# Design review: a minibinder against a Mucoraceae tRNA methyltransferase

The target was a tRNA(M5U54)methyltransferase from Mucoraceae, possibly a single domain of that RNA-modifying enzyme. Its site combined an exposed strand edge, a hydrophobic patch and a helix bearing arginines.

Target sequence: MTDEATTNVLVTITNPKANQILIPSQQLIFQYTVNGASSNGTSRPNPAPNYPSSLDVYFKWTQNSQNIQLKAASGLATDVVAGGSSKLYNHRWKLPNCRFFRRYMPSEWSYSLVFDPQYPDPAANNMSKPVHTPLVPLGPKQSQITIPISILFNATAMADSHHKGC

Starting binder, 78 residues: QLTPLQEEAMRILADFFGKSEEEARAFLLKLIARAAAAGISFESSAPSENASGERNYNVDFGGYTTDELEEQFEAFRQ

Predicted complex (target, then binder):
Amino acid sequence: MTDEATTNVLVTITNPKANQILIPSQQLIFQYTVNGASSNGTSRPNPAPNYPSSLDVYFKWTQNSQNIQLKAASGLATDVVAGGSSKLYNHRWKLPNCRFFRRYMPSEWSYSLVFDPQYPDPAANNMSKPVHTPLVPLGPKQSQITIPISILFNATAMADSHHKGC
Amino acid sequence: QLTPLQEEAMRILADFFGKSEEEARAFLLKLIARAAAAGISFESSAPSENASGERNYNVDFGGYTTDELEEQFEAFRQ
């Protein structure tokens, strides 16, 4: 019922949740919403929303100030629905198996998914100055969104010497 | 042969997909050779250090996602 003032948050990550518990080899759905400019009847939000052209996702693990990442997804859609409605997107991605987590133990490495909004090159190919044309100011680019996750690595399986490949 | 950074990338590739280092090395060498034949430089990013002393390593296999790499790796093994 209450209208949410979401015009400044363009991409919202709805899955995974912060500190969500995941297991090796789990299928994970990256779920995100691209929020429309829902101020109905307002002809131009000020500043204008600066929608990313796409979304990249990185799988990141960190130990002792060392960060390592791999690209989990690239070029995910960020199209906005005409008329200001929000649009929900899903992308399936699989965590590596337990062999990876045996080397990069969750007890020693912190894991996260990094959602990175992509924007076109600055006007390198368009150096034509904004030539006295009045322009609606464009809002800021959205920064990376880092979602920490927890990997459940079965300690009992580590004690079980018969466990191969997890 | 692989540079030291490429060796580290190869080990990450092997672990991520559950393959032997020998398989991962052969696959990575083929990727590098393919990029070189196309006149495109294949780079793994050197670790960088930000102002707070964090070391960042973005393992970049030619811009491919993990799913794309998996598909190519399975095709390579055939």
């Amino acid at each position: 019922m209450t209208d949410e003032a979401t015009t400044n948050v363009l991409v919202t990550i709805t899955n995974p949740k912060a500190n969500q518990i995941l297991i090796p080899s789990q299928q994970l759905i990256f779920q995100y919403t691209v929020n429309g400019a829902s101020s109905n009847g307002t002809s131009r939000p000020n500043p204008a929303p600066n929608y990313p052209s796409s979304l990249d996702v990185y799988f990141k693990w960190t130990q002792n100030s060392q960060n390592i990442q791999l690209k989990a997804a690239s070029g995910l859609a960020t199209d906005v629905v005409a008329g200001g409605s929000s649009k929900l997107y899903n992308h399936r991605w699989k965590l590596p198996n337990c062999r990876f987590f045996r080397r990069y133990m969750p007890s020693e490495w912190s894991y996260s998914l990094v959602f990175d909004p992509q924007y076109p090159d600055p006007a390198a190919n368009n150096m034509s100055k904004p030539v006295h044309t009045p322009l609606v100011p464009l809002g800021p680019k959205q920064s990376q969104i880092t979602i920490p996750i927890s990997i459940l690595f079965n300690a009992t399986a580590m004690a079980d010497s018969h466990h191969k490949g997890c | 042969q692989l540079t030291p950074l490429q060796e580290e990338a190869m080990r990450i590739l092997a672990d991520f997909f559950g393959k032997s280092e020998e398989e991962a090395r052969a696959f990575l060498l083929k990727l590098i050779a393919r990029a070189a034949a196309a006149g495109i430089s294949f780079e793994s990013s050197a670790p960088s250090e930000n102002a707070s002393g964090e070391r960042n390593y973005n393992v970049d296999f030619g811009g491919y996602t993990t799913d794309e790499l998996e598909e190519q790796f399975e095709a390579f093994r055939q």

In the starting design, the binder's first helix lay against target W61, L70, F100, R99 and R103. Its second strand paired with target S65 to Q69, and the following loop and third helix met target K71 to S74. All structures and binding outcomes here came from computation, with no experimental measurement behind them.

Each mutant was built on the working design, the best so far, and compared with it. Residues belong to the binder unless marked as the target's.

## The first helix and the target's arginines

I12F/D15I replaced I12, which rested against target W61 and L70, and D15, which formed salt bridges with target R99 and R103. Following these mutations, the binder was predicted to bind far more weakly. It shifted, F12 moved onto target I68, and F16 left target F59, L70 and P96. Added bulk and lost charge pairing probably both contributed.

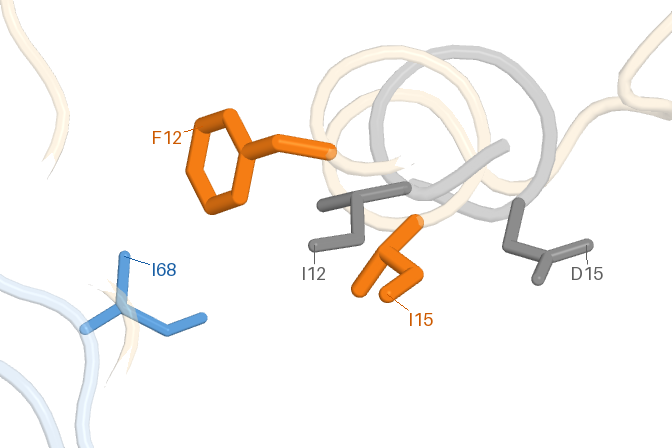
I12F/D15I near target I68, with the old binder laid onto the new pose; old side chains are gray, new ones orange and target residues blue. In every panel, a dashed line is a polar contact in that particular model; the text follows the consensus of the predictions, so the two can differ.

R11V/A14K changed R11, which lay against target R103, and A14, which grazed target R99. For this mutant, predicted affinity declined sharply. V11 touched target R103 and Y104, but K14 found no lasting partner and K19 lost its backbone hydrogen bond to target R99. A lysine so near that arginine may have been repelled.

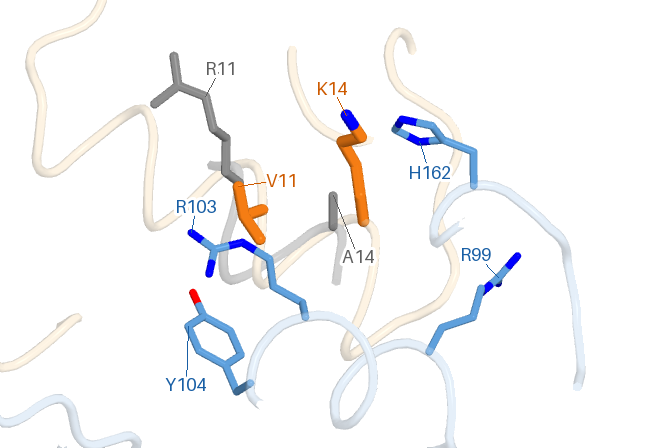
R11V/A14K with target R99, R103, Y104 and H162.

## The paired strand and the following loop

N56D/T65D altered N56, hydrogen-bonded to target N67, and T65, which sat against target K71 to S74. Following the change, modelled binding was enhanced, and this became the working design. D56 kept its bond, D65 hydrogen-bonded to the backbone and side chain of target S74, and T66 gained a bond to the target A72 backbone. This polar network plausibly outweighed lost contacts with target L70, though neither mutation was tested alone.

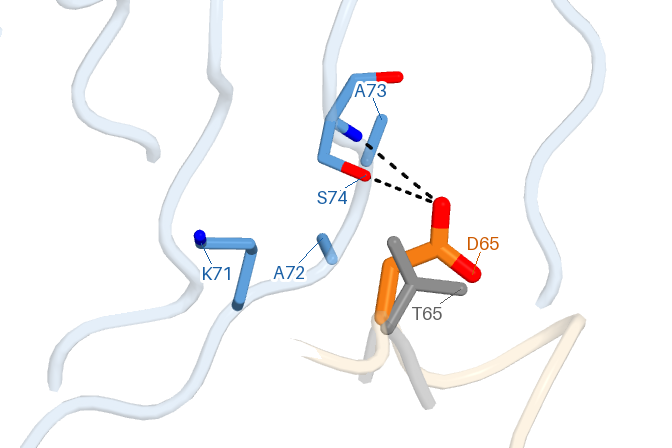
T65D with target K71, A72, A73 and S74.

N58D/E68Q was examined next; N58 leaned on target Q69, and E68 only brushed target S74. Predicted binding was essentially unaffected, so the working design stayed. Both new residues made the same contacts as the old, suggesting that these positions accepted either an acid or an amide.

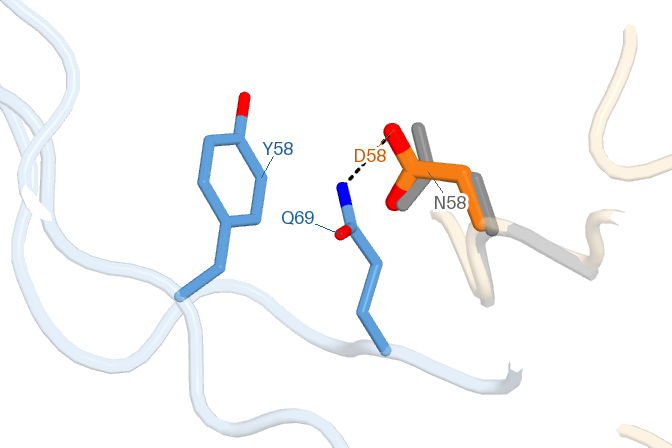
N58D with target Y58 and Q69.

A14S/R55E/Y57E changed A14, beside target R99, along with R55 and Y57, whose backbones paired with target S65, N67 and Q69. In the model, it appeared to compromise binding. S14 hydrogen-bonded to target R99 and E57 stayed paired, but E55 lost its backbone bonds. Fraying at that end of the strand was a likely cost.

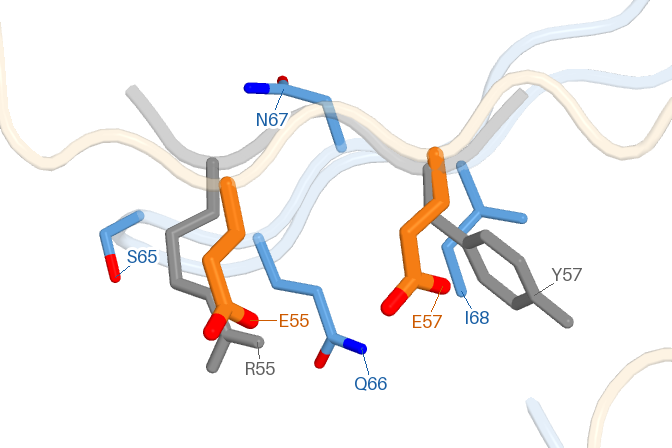
Y57E and R55E with target S65, Q66, N67 and I68.

D15Y/D65E/E68K replaced the salt-bridging D15, the D65 bonded to target S74, and the peripheral E68. This mutant was computed to bind less strongly than the working design. Y15 lay against target R99, F100 and R103 without pairing charges, while E65 held the backbone of target S74 but lost its side chain. Aspartate probably suited both places better, by charge at 15 and length at 65.

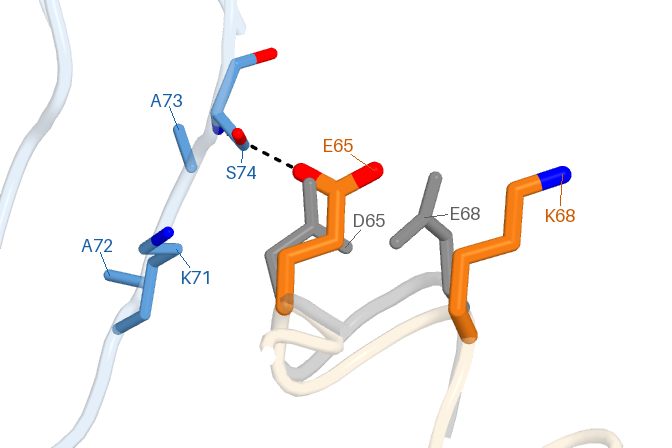
D65E and E68K with target K71 to S74.

D15F/R55T/D65T changed the same aspartates, plus R55, which paired with target S65 and N67. With these mutations, the binder was expected to bind more weakly. F15 touched the target arginines without salt bridges, T65 made no hydrogen bonds to target S74, and T55 paired only with target S65. Y57 also came unpaired from target Q69. Any of these polar losses could have mattered.

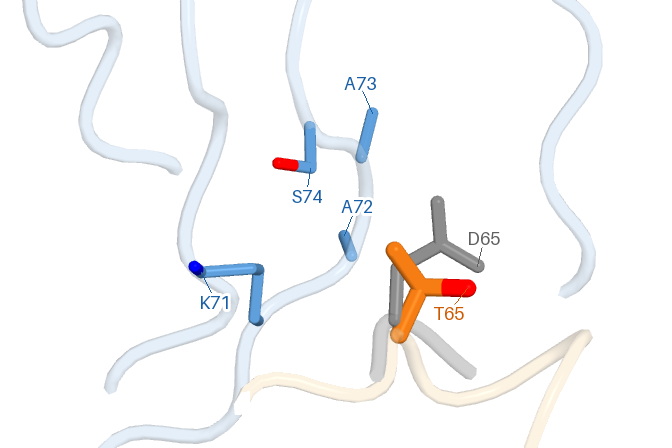
D65T with target K71 to S74.

N50L/N58L replaced asparagines that skimmed target N67 and rested on target Q69, respectively. For this mutant, computed affinity fell steeply. L50 had no stable contact, L58 scarcely reached target L70, and the bonds from D56 to target N67 and from D65 to the target S74 side chain disappeared. Leucines may have been poor partners for this amide-rich face of the target strand.

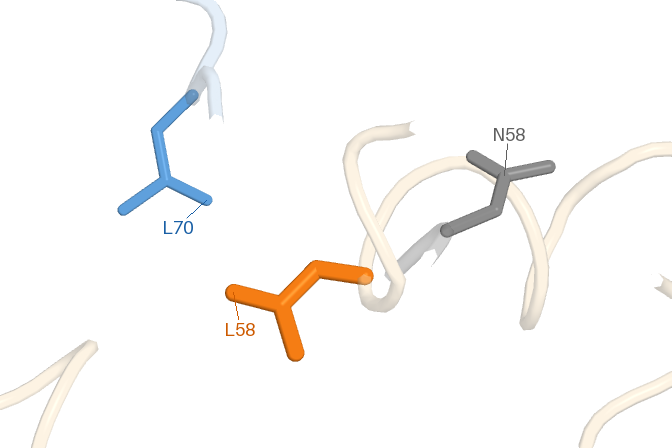
N58L near target L70, with the old binder laid onto the new pose.

## The rim of the first helix and the strand

A9D/N58D/E68Q changed A9, which had no regular target contact, together with N58 on target Q69 and E68 near target S74. Following these mutations, predicted binding was enhanced, and all were carried into the working design. F16 gained a backbone bond with target N97, D67 bonded to target H91, and D15 settled against target R99.

Since N58D/E68Q alone had been neutral, A9D evidently made the difference in this background. D9 had no steady partner either, so direct contact did not explain it; longer-range attraction to the target's arginines was one possibility.

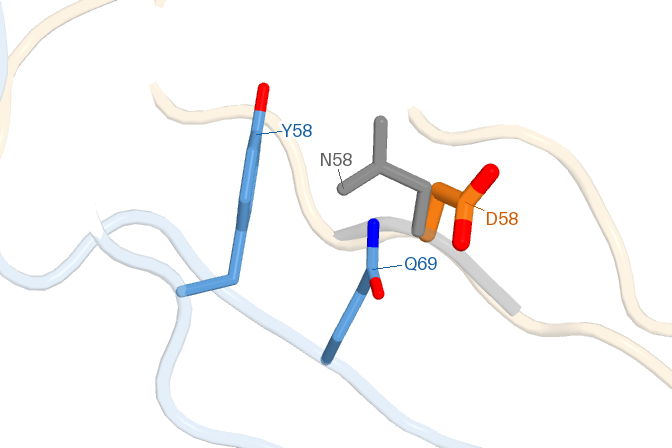
N58D, within A9D/N58D/E68Q, with target Y58 and Q69.

F17L/Y57F came under examination next. F17 lightly touched target N97, while Y57 paired with the target strand and lay on its I68. Modelled binding was greatly diminished. F57 kept those contacts, but L17 disengaged and F16 lost its bond with target N97. That hinted at a disturbed helix end, without excluding a role for the tyrosine hydroxyl.

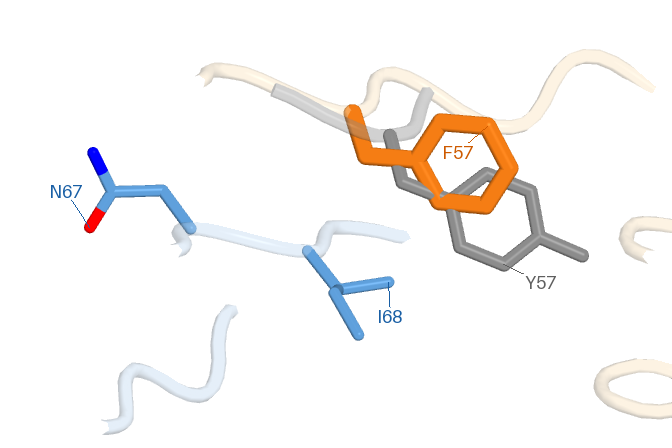
Y57F with target N67 and I68.

E8Q/A14G/E21Y altered E8, salt-bridged to target R103 and hydrogen-bonded to target Y104, plus A14 and E21, on the fringes of target R99 and R103. According to the prediction, it appeared to compromise binding severely. None of the new residues held a contact, and D15 lost its salt bridge with target R99. Less negative charge facing the arginines, and a helix loosened by glycine, were both plausible causes.

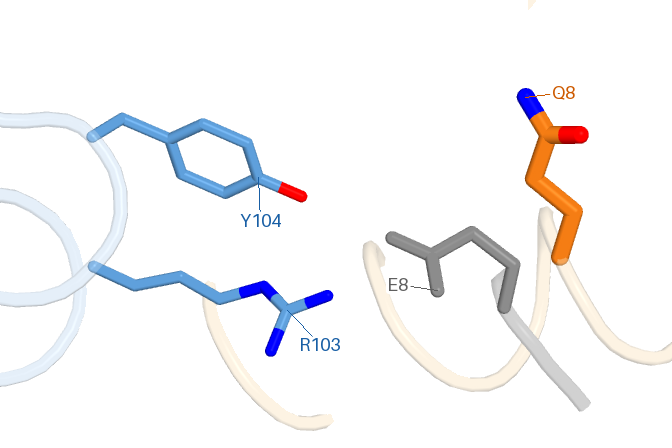
E8Q with target R103 and Y104.

## The hydrophobic patch

F16L/G53V changed F16, nestled among target L70, W93, P96 and F100, and G53, which just reached target S65. The mutant was predicted to bind far less strongly than the working design. No reliable placement emerged, so its contacts could not be read. Leucine may have underfilled the pocket, or valine strained a backbone suited to glycine.

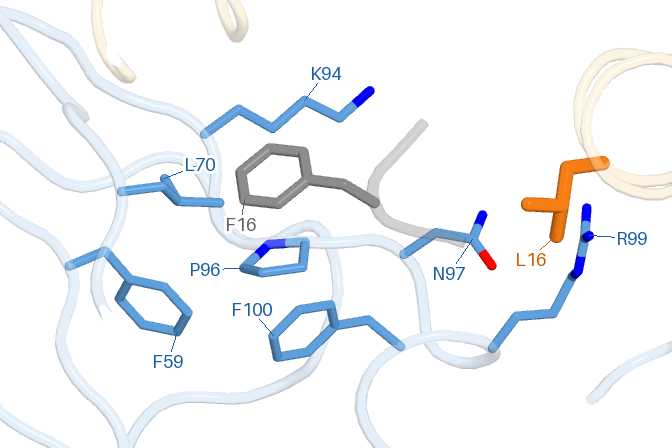
F16L laid onto the earlier design's pose, near target F59, L70, P96 and F100.

F16M/R55S/V59F replaced that same pocket residue, along with R55 and V59, whose backbones paired with the target strand. Following these changes, the binder was expected to bind much more weakly. Its position was again uncertain. Flexible methionine may have been a poor substitute for a flat ring, although the strand mutations could equally have contributed.

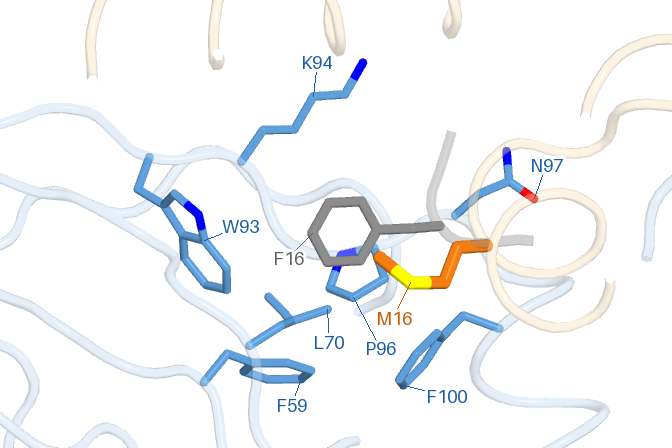
F16M laid onto the earlier design's pose, near target L70, W93, P96 and F100.

I12V/D65K/Q68E changed I12, then against target W61 and Y104, D65, bonded to target S74, and Q68, at that serine's margin. For this mutant, modelled affinity declined greatly. The binder moved, V12 left target W61 and touched target R103 and Y104, and K65 sat near target K71 without the former hydrogen bonds. Charge repulsion and a smaller hydrophobic side chain probably both hurt.

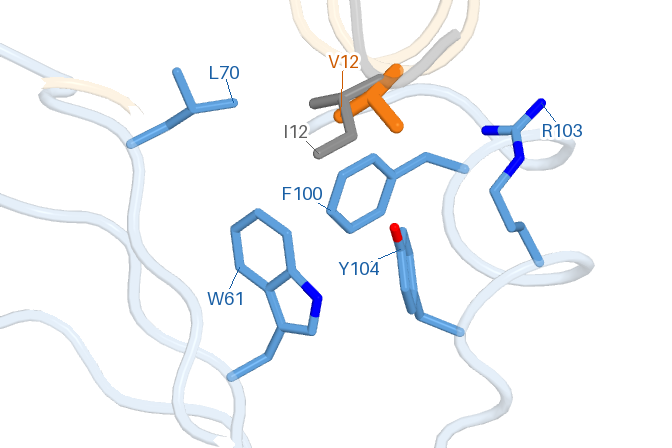
I12V with target W61, L70, F100, R103 and Y104.

## Side chains along the strand and helix

A14L/Y57H replaced A14, at the edge of target R99, and Y57, over target I68. Following the change, computed binding was reduced. L14 pressed against target R99, and H57 preserved both the pairing and the contact with target I68. The contacts offered no clear explanation.

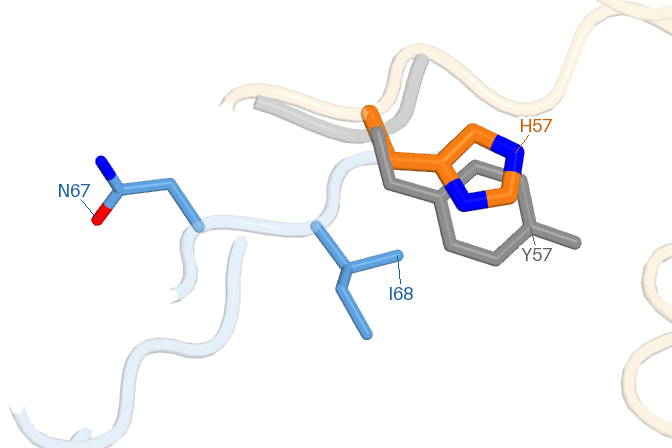
Y57H with target N67 and I68.

S52A/Y57R/D58N was examined in turn. S52 had no consistent partner, while Y57 and D58 lay on target I68 and Q69. Predicted binding was about the same, and the working design was kept. R57 retained the tyrosine's contacts, and N58 only grazed target Y58 and Q69. Arginine's long aliphatic stem may have stood in for the ring.

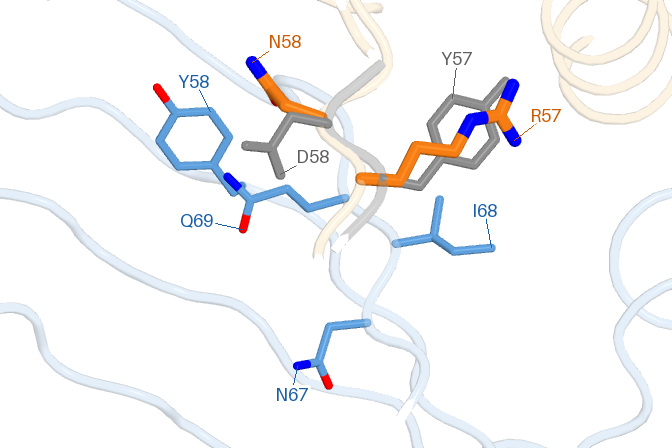
Y57R and D58N with target Y58, N67, I68 and Q69.

I12Y/G18T altered I12, against target W61 and Y104, and G18, whose backbone hydrogen-bonded to target R99. In the computation, it appeared to weaken binding greatly. The binder could not be placed with confidence. Tyrosine may have crowded the patch, or threonine distorted the turn after the helix.

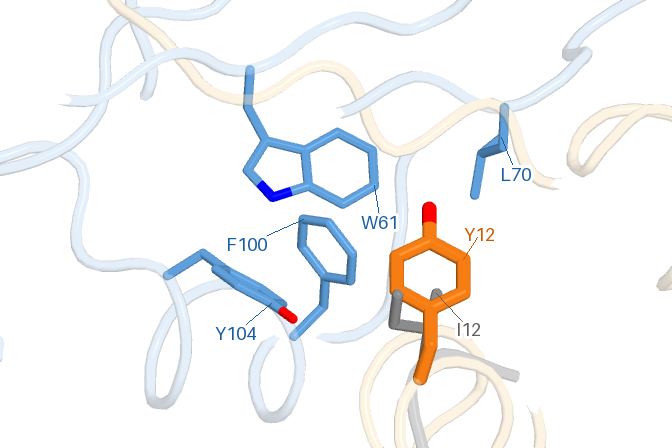
I12Y laid onto the earlier design's pose, near target W61, L70, F100 and Y104.

R55L/D56N/V59A changed R55, paired with target S65 and N67 and lying along target Q66, as well as D56 and V59, bonded to target N67 and Q69. This mutant was modelled as binding far less strongly than the working design. N56 and A59 kept their hydrogen bonds, but L55 came unpaired and the binder shifted. As with glutamate and threonine there, losing arginine may have loosened the strand.

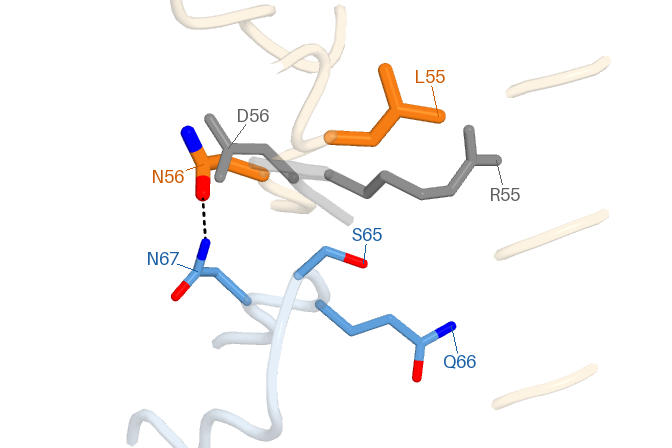
R55L and D56N with target S65, Q66 and N67.

## The whole interface

The best design carried A9D/N56D/N58D/T65D/E68Q. It was predicted to bind far better than the start, and its interface was modelled with confidence.

Final sequence: QLTPLQEEDMRILADFFGKSEEEARAFLLKLIARAAAAGISFESSAPSENASGERDYDVDFGGYDTDQLEEQFEAFRQ

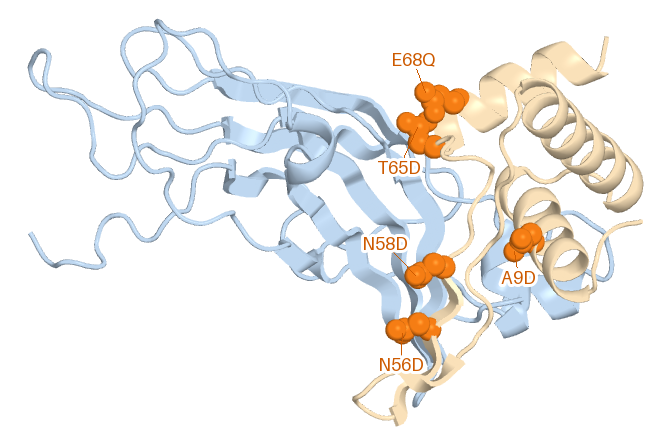
The final complex, with the target pale blue, the binder pale orange and side chains that differ from the start as orange spheres.

Because mutations came in groups, most single-position preferences remained inferences. On the first helix, the predictions favored a medium-sized branched side chain, I12, against target W61, and an aromatic ring, F16, among target L70, W93, P96 and F100. Around them they favored acids: E8 and D15 facing the target's arginines, with D9 nearby.

Along the strand, they favored intact backbone pairing from R55 through V59, with arginine at 55 and small polar residues at 56 and 58; position 57 accommodated tyrosine or arginine. Beyond it, they favored a short hydrogen-bond acceptor, D65, at target S74, with T66 and D67 bonding to target W93 and H91.

The changes to avoid, by these predictions, were resizing I12, removing the F16 ring, neutralizing the helix acids, placing lysine near target R99 or K71, and replacing the strands' polar residues with leucine. Keeping A14, F17, G18 and G53 was also the safer choice, since every mutant that altered one fared worse.